An antibody Fv against a Planococcaceae recombinase domain protein

The surface covered by this antibody Fv was mostly helical, with hydrophobic side chains lying among charged ones, and it extended over an adjoining loop and strand. It belonged to a resolvase/invertase-type recombinase catalytic domain-containing protein from Planococcaceae.

Target sequence: MTAQGQAALSLAEFDKSAMMDGIRSMIHEAAITGARLVFIVNEKLGTTREAIFIVTLLRLHGYEVKFHQEGISIKL

Starting binder: VH: EVKLEESGGGLVQPGGSMKLSCVASGFKLRLYIMNWVRQSPEKGLDWVAEIYPALVGGVTHYAESVKGRFTISRDDSKNSVYLQMNNLRPEDTGIYYCTPHEASSGYWGQGTLVTVSA VL: DVVMTQTPLSLPVSLGDQASISCRSSQSLLTEFGKILLHWFLQKPGQSPKLLIYKVSDRASGVPERFSGSGSGTDFTLKISRVEAEDLGVYFCSQYNFISFTFGGGTKLEIK

This is the structural model for those sequences.
């Protein structure tokens, strides 16, 4: 279900989603390798709405996140 | 270069109303949670309100001391955040700052002074 | 609300001294996922607060290495290894882990 079809979906509900779990796993895997930055390409971010949910949640959790044309960068 | 400019403060009598503005440059405000924080000699720094990006629902939250009296809003086309303050009290006196919720940005504007006094 | 308690309220020093400021939160700031959003700000006379240390120990851009932050859970410390005149002012800790951001009452670093 996309964020468009879930117009009333809260940030708390999205934070529990499989998509957000996938994002957390990518961050975890990069962190244990000692990486200082993770880049997540647009195709893994879903729709524009879903990408904004992801970025908003990451910032709430304290990550520095920047938008780029091809995706987002997350400073670990 | 990131800049935040607050404006709209001044002297107002208790029970009065005032609207503050914050204009951002150097970043797209629409992508950030935005906050108002105030500072007074008596209470120090205290958080006032926040507003989430429109695309994730535009949710707002308020400190209990201002709930029902203050309304935060945003106009992404003008890269601006506003604070409508109604039924002002002397304890609302302070310098009001807007700031994004971004761990490393650390940007606060110069602030705008609100004085609520007879 | 999470209460942030700073000690001392005033810290008189001589230039070149080491300074240490404590910040304690009423609830643990540990999180299962993400970062501890414990920040330190310096407010010099006549200026707005400026970010000094973020996420416990990360120095903001342009902040000298003589500033260091540490801590976890409920107890956090800011240290200045050699105080310089430009370091004088009021230091605030803050937490951004909970919706109602809260701030310490401040510590005034001043010359003896």
């Amino acid at each position: 279900m996309t964020a468009q079809g879930q117009a009333a979906l809260s940030l708390a509900e999205f934070d529990k989603s499989a998509m957000m779990d996938g994002i957390r796993s990518m961050i975890h895997e990069a962190a244990i390798t000692g990486a200082r930055l993770v880049f997540i390409v647009n195709e893994k971010l879903g729709t524009t709405r879903e990408a904004i949910f992801i970025v908003t949640l990451l910032r709430l959790h304290g990550y520095e996140v920047k938008f780029h044309q091809e995706g987002i960068s997350i400073k670990l | 270069e990131v800049k935040l400019e607050e404006s709209g403060g001044g002297l107002v009598q208790p029970g009065g109303s005032m609207k503050l503005s914050c204009v951002a440059s150097g970043f797209k405000l629409r992508l950030y949670i935005m906050n108002w924080v105030r500072q007074s000699p008596e209470k120090g720094l205290d958080w006032v309100a926040e507003i989430y990006p429109a695309l994730v629902g535009g949710v707002t939250h308020y400190a209990e001391s201002v709930k029902g009296r203050f309304t935060i809003s945003r106009d992404d086309s003008k890269n601006s955040v506003y604070l409508q303050m109604n039924n002002l009290r002397p304890e609302d006196t302070g310098i009001y700052y807007c700031t994004p919720h971004e761990a490393s940005s650390g940007y606060w504007g110069q602030g705008t002074l609100v004085t609520v006094s007879a | 609300d999470v209460v942030m308690t700073q000690t001392p309220l005033s810290l008189p020093v001589s230039l070149g001294d080491q300074a240490s400021i404590s910040c304690r939160s009423s609830q643990s700031l540990l999180t299962e996922f993400g970062k501890i959003l414990l920040h330190w700000f310096l407010q010099k006379p006549g200026q707005s607060p400026k970010l000094l240390i973020y996420k416990v120990s990360d120095r903001a851009s342009g902040v000298p290495e003589r500033f260091s932050g540490s801590g976890s859970g409920t107890d956090f410390t800011l240290k200045i290894s050699r105080v310089e005149a430009e370091d004088l002012g009021v230091y605030f800790c803050s937490q951004y882990n909970f919706i109602s951001f809260t701030f310490g009452g401040g510590t005034k670093l001043e010359i003896k």

Binder residues are marked heavy or light, and numbering runs sequentially along each chain rather than by an antibody scheme. All structures and binding effects here were computed, and only experiments could confirm them. Each design was built on and compared with the incumbent, the best so far.

The first design carried heavy L31->Y/V56->Y/S104->R. Originally, heavy L31 touched target R59 and F67, heavy V56 lay against target I52 and F53, and heavy S104 hydrogen-bonded to target E64. Predicted binding was far weaker. No reliable pose emerged, so crowding by the larger side chains was only a possible explanation.

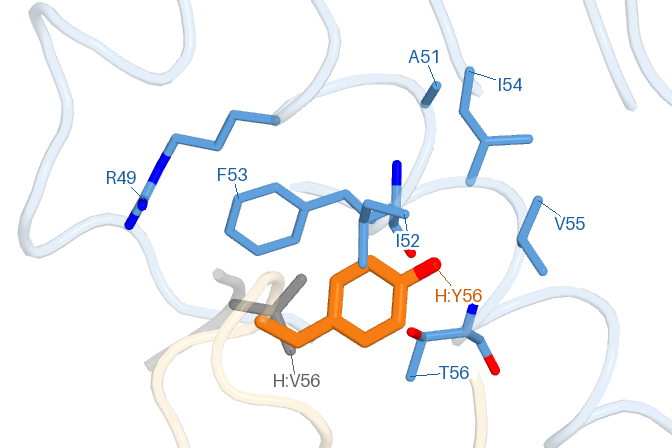
Heavy V56->Y overlaid on the incumbent's pose near target I52, F53 and T56, with the old side chain gray, the new one orange and target residues blue. The close-ups each come from a single predicted structure, whose polar contacts are dashed; the discussion ignores those that don't recur across predictions.

The second design combined heavy Y52->S/L55->F with light F33->Y/L37->Y. Heavy Y52 had covered target L11, T56 and L60, and heavy L55 met target R49 and I52. Light F33 sat among target R24, I27, L58, H61 and Y63, while light L37 touched target G62. The design was predicted to bind far worse, and its placement was too uncertain to show why.

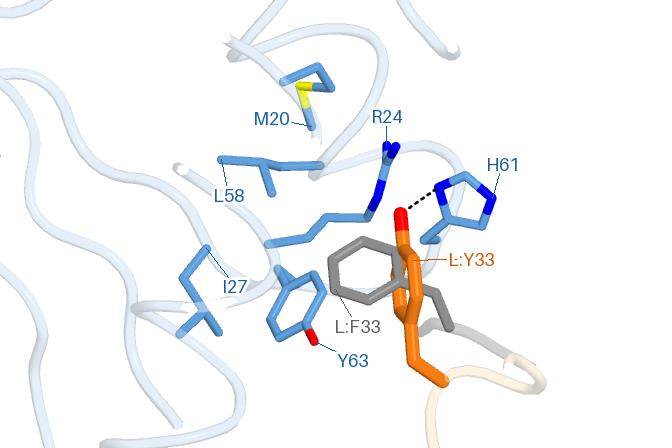
Light F33->Y among target R24, I27, L58, H61 and Y63.

Heavy Y52->F/H101->Q/S104->Y with light F33->V altered the same two aromatic residues, along with the heavy H101 contact to target L60 and the hydrogen bond to target E64. These mutations were predicted to weaken binding greatly, leaving no dependable pose. Valine may have been too small for the light F33 pocket, but its effect was not isolated.

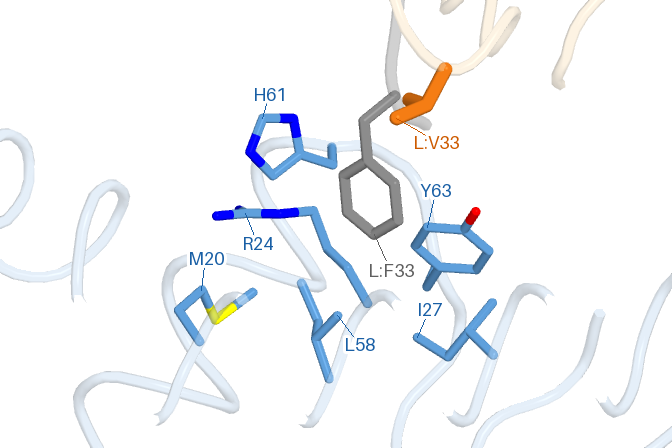
Light F33->V overlaid on the incumbent's pose near target I27, L58 and Y63.

Next came heavy Y32->Q/H101->N with light F33->L. These replaced the rings that had hydrogen-bonded to target R59, touched target L60 and occupied the pocket, respectively. Predicted binding was much weaker. The complex could not be modelled reliably, though lost aromatic packing was a plausible cause.

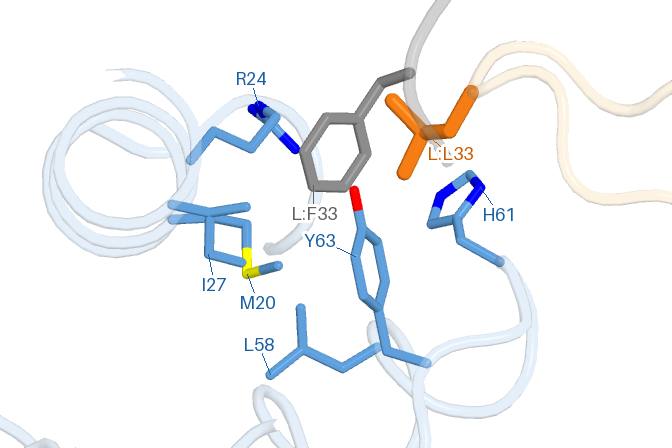
Light F33->L beside target I27, L58, H61 and Y63.

The fifth design joined heavy V56->P/H101->F to light Y96->W/I99->D. The heavy residues had touched target I52, F53 and L60, whereas the light pair had no lasting contact. It was predicted to bind far worse and found no settled pose. Proline might have distorted the second heavy-chain binding loop.

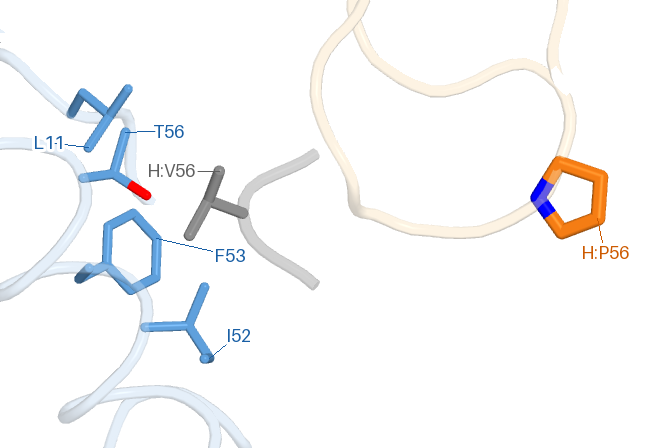
Heavy V56->P overlaid on the incumbent's pose near target L11, I52, F53 and T56.

Heavy L31->Y/V56->P/H101->Y with light K35->N revisited the contacts around target F67, I52 and L60. Light K35 had lain against target G62 and Y63, sharing a backbone hydrogen bond with target H61. Predicted binding was again far weaker, with no trustworthy structure to explain it. The starting design remained the incumbent.

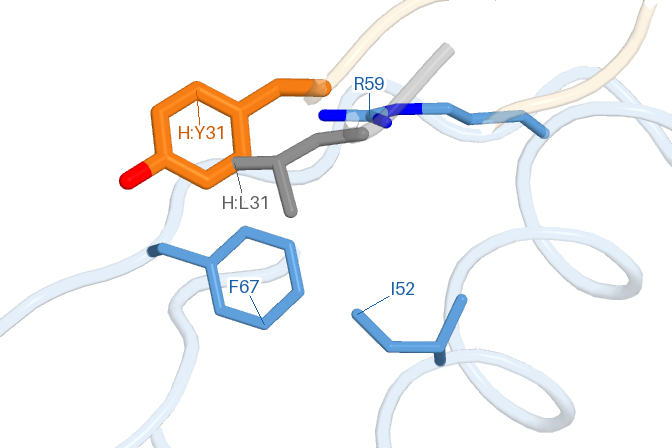
Heavy L31->Y overlaid on the incumbent's pose near target I52, R59 and F67.

The seventh design carried heavy L31->T and light A60->H/F101->R. Only heavy L31 had steady contacts, resting on target F67 and hydrogen-bonding through its backbone to target R59. Predicted binding was stronger, and this became the incumbent. Threonine kept those contacts, reached target I52 and added a hydrogen bond to target R59, while heavy E102 lost an unfavorable approach to target E64. A small side chain with both methyl and hydroxyl groups probably suited this mixed surface, although the light mutations, still out of contact, could have helped indirectly.

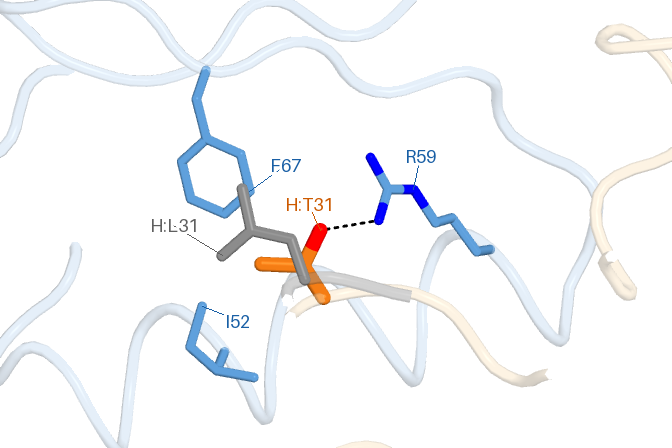
Heavy L31->T beside target I52, R59 and F67.

Heavy I33->T/Y52->H/G58->S/S104->I followed. Heavy I33 and Y52 had shared target T56 and L60, heavy S104 touched target E64, and heavy G58 had no steady partner. The set was predicted to weaken binding. Threonine only grazed its partners, histidine lost target T56, and isoleucine still met target E64. Light K55 replaced light L37 against target G62. Thinner hydrophobic cover over the helix was the likely cost.

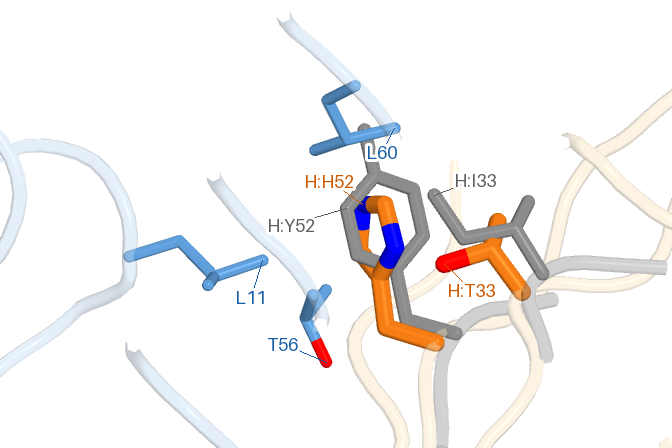
Heavy I33->T/Y52->H against target L11, T56 and L60.

In the ninth design, heavy Y32->Q/L55->Y/S104->G replaced residues touching target R59, I52 and E64, respectively, and light F33->L changed the pocket residue. It was predicted to bind far worse and could not be placed with confidence. It shared two aromatic losses with the fourth design, suggesting a common cause.

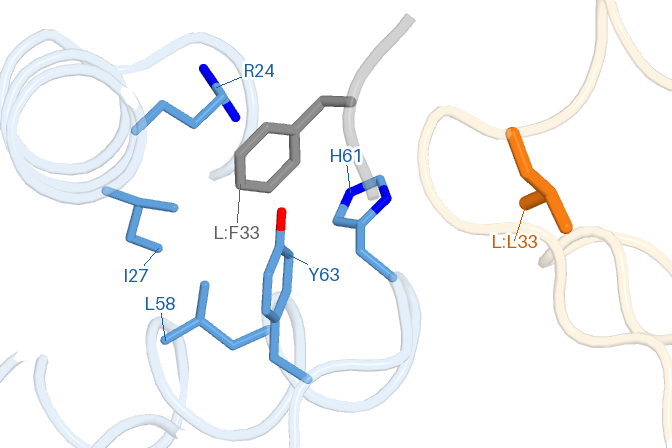
Light F33->L overlaid on the incumbent's pose among target R24, I27, L58, H61 and Y63.

Heavy P53->S/S104->R came with the framework mutation light Y54->V. The proline had rested on target I52, the serine on target E64, and the tyrosine had brushed target E64 and K75. Predicted binding was much weaker. Without a credible pose, the contacts offered no explanation.

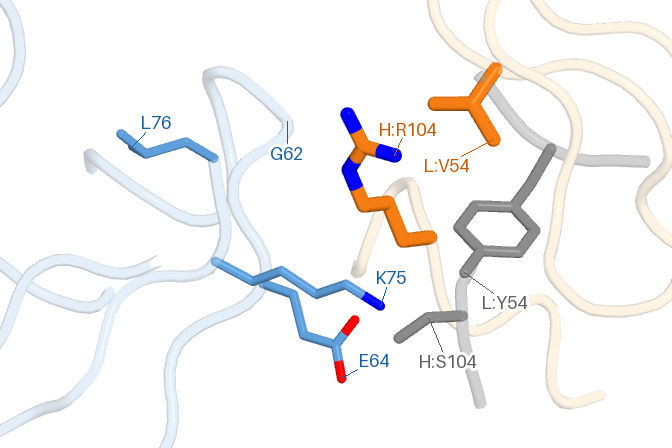
Heavy S104->R and light Y54->V near target G62, E64 and K75.

The eleventh design carried heavy R30->Y/V56->I and light K35->N. Heavy R30 had no steady contact, heavy V56 touched target L11, I52 and F53, and light K35 lay along target H61 to Y63. It was predicted to bind better and became the incumbent. Tyrosine grazed target I52, isoleucine covered target I52, F53 and T56, and asparagine hydrogen-bonded to the target H61 backbone. A better hydrophobic fit may have outweighed the loss of the heavy Y32 hydrogen bond to target R59 and a salt bridge from light K55 to target E64.

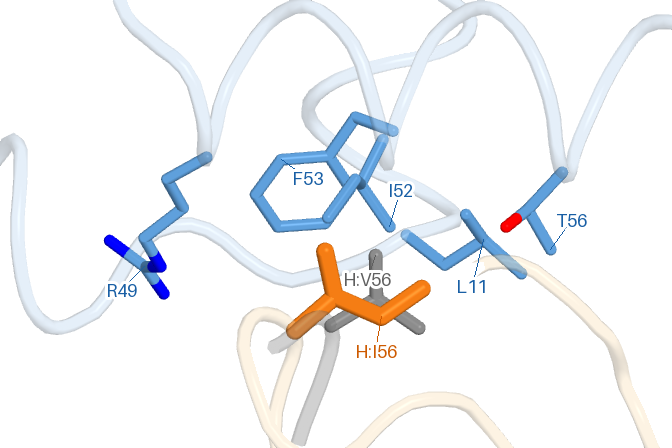
Heavy V56->I beside target I52, F53 and T56.

Heavy L29->I/A54->S with light Y96->W/I99->K changed only residues lacking steady target contacts. The mutations were predicted to strengthen binding and were carried forward. The new residues also stayed out of contact, but heavy Y32 regained its hydrogen bond to target R59, and heavy E102 formed a salt bridge with that arginine and touched target E64. The benefit may have come from the positioning of the loops.

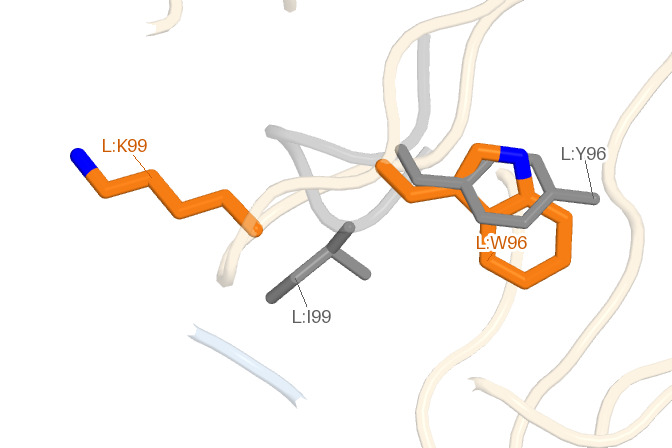
Light Y96->W/I99->K, with no target residue close enough to draw.

The thirteenth design paired heavy I33->Q/G57->V with light F33->E. Heavy I33 had covered target T56 and L60, heavy G57 skimmed target A7, and light F33 occupied its pocket. Predicted binding was far weaker. Valine reached target A3 and A7, but glutamine scarcely met target L60. The glutamate took over a salt bridge to target R24 from light E32, approached negatively charged target D15, and lacked the ring's contacts with target I27, L58 and Y63. Charge pairing apparently could not replace the lost hydrophobic packing.

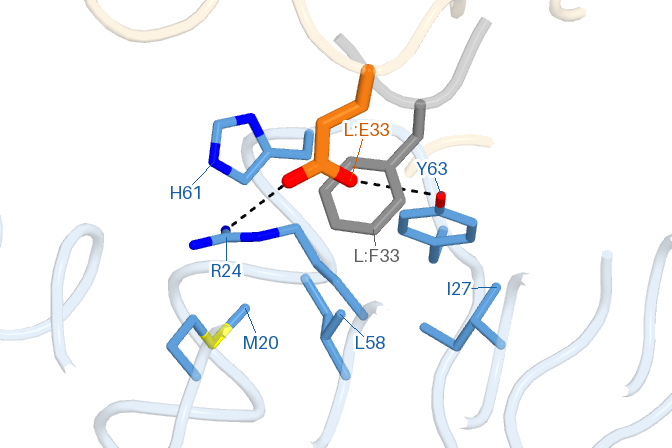
Light F33->E near target R24, I27, L58, H61 and Y63.

Heavy V59->Y/H101->D was then combined with light F98->N. Heavy V59 had brushed target Q4, A7 and A8, heavy H101 touched target L60, and light F98 met target L60 and H61. This design was predicted to bind worse. Tyrosine and aspartate made only glancing contacts, and asparagine kept target L60 but lost H61. Small polar groups probably covered that leucine less well than rings had.

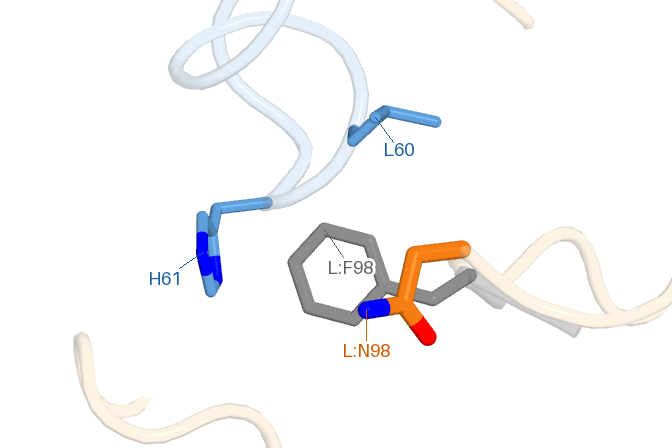
Light F98->N beside target L60 and H61.

The fifteenth design carried heavy T31->Y/G58->A/S105->N and light E32->D. Heavy T31 had hydrogen-bonded to target R59, light E32 had paired with target R24 and touched target H61, and the others had no steady partners. Predicted binding was weaker. Tyrosine kept the packing and backbone bond but lost the side-chain bond to target R59, and the heavy E102 salt bridge disappeared. The shorter aspartate made no lasting contact. These polar losses probably outweighed new packing by heavy L55 on target T48 and R49.

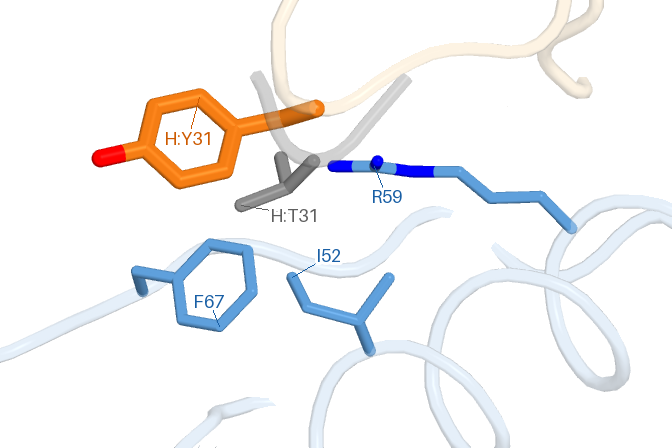
Heavy T31->Y beside target I52, R59 and F67.

The twelfth design was therefore the best overall, with a confidently modelled interface and predicted binding far stronger than at the start. It had accumulated heavy L29->I/R30->Y/L31->T/A54->S/V56->I and light K35->N/A60->H/Y96->W/I99->K/F101->R.

Final binder: VH: EVKLEESGGGLVQPGGSMKLSCVASGFKIYTYIMNWVRQSPEKGLDWVAEIYPSLIGGVTHYAESVKGRFTISRDDSKNSVYLQMNNLRPEDTGIYYCTPHEASSGYWGQGTLVTVSA VL: DVVMTQTPLSLPVSLGDQASISCRSSQSLLTEFGNILLHWFLQKPGQSPKLLIYKVSDRHSGVPERFSGSGSGTDFTLKISRVEAEDLGVYFCSQWNFKSRTFGGGTKLEIK

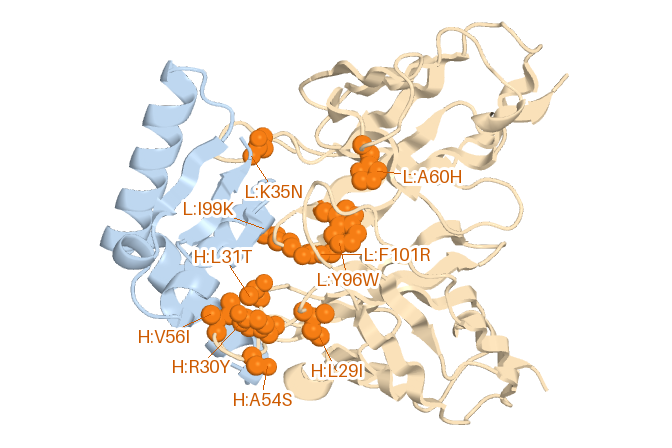
The final complex, with the target pale blue, the binder pale orange and side chains that differ from the start as orange spheres.

Because mutations always came in groups, preferences at single positions remained inferences. The predictions favored hydrophobic cover over target I52, F53, T56 and L60, supplied by isoleucines at heavy 33 and 56 and rings at heavy Y52, heavy H101 and light F98. Around target R59 they favored polar partners: threonine at heavy 31, tyrosine at heavy 32 and glutamate at heavy 102. On the light chain they favored F33 in the pocket by target I27, L58 and Y63, a glutamate at 32 long enough to reach target R24, and a hydrogen bond from position 35 to the target H61 backbone. They disfavored designs that replaced light F33, even with tyrosine, put polar residues at heavy 33, put proline or tyrosine at heavy 56, put tyrosine at heavy 31, or changed heavy Y52, H101 or S104.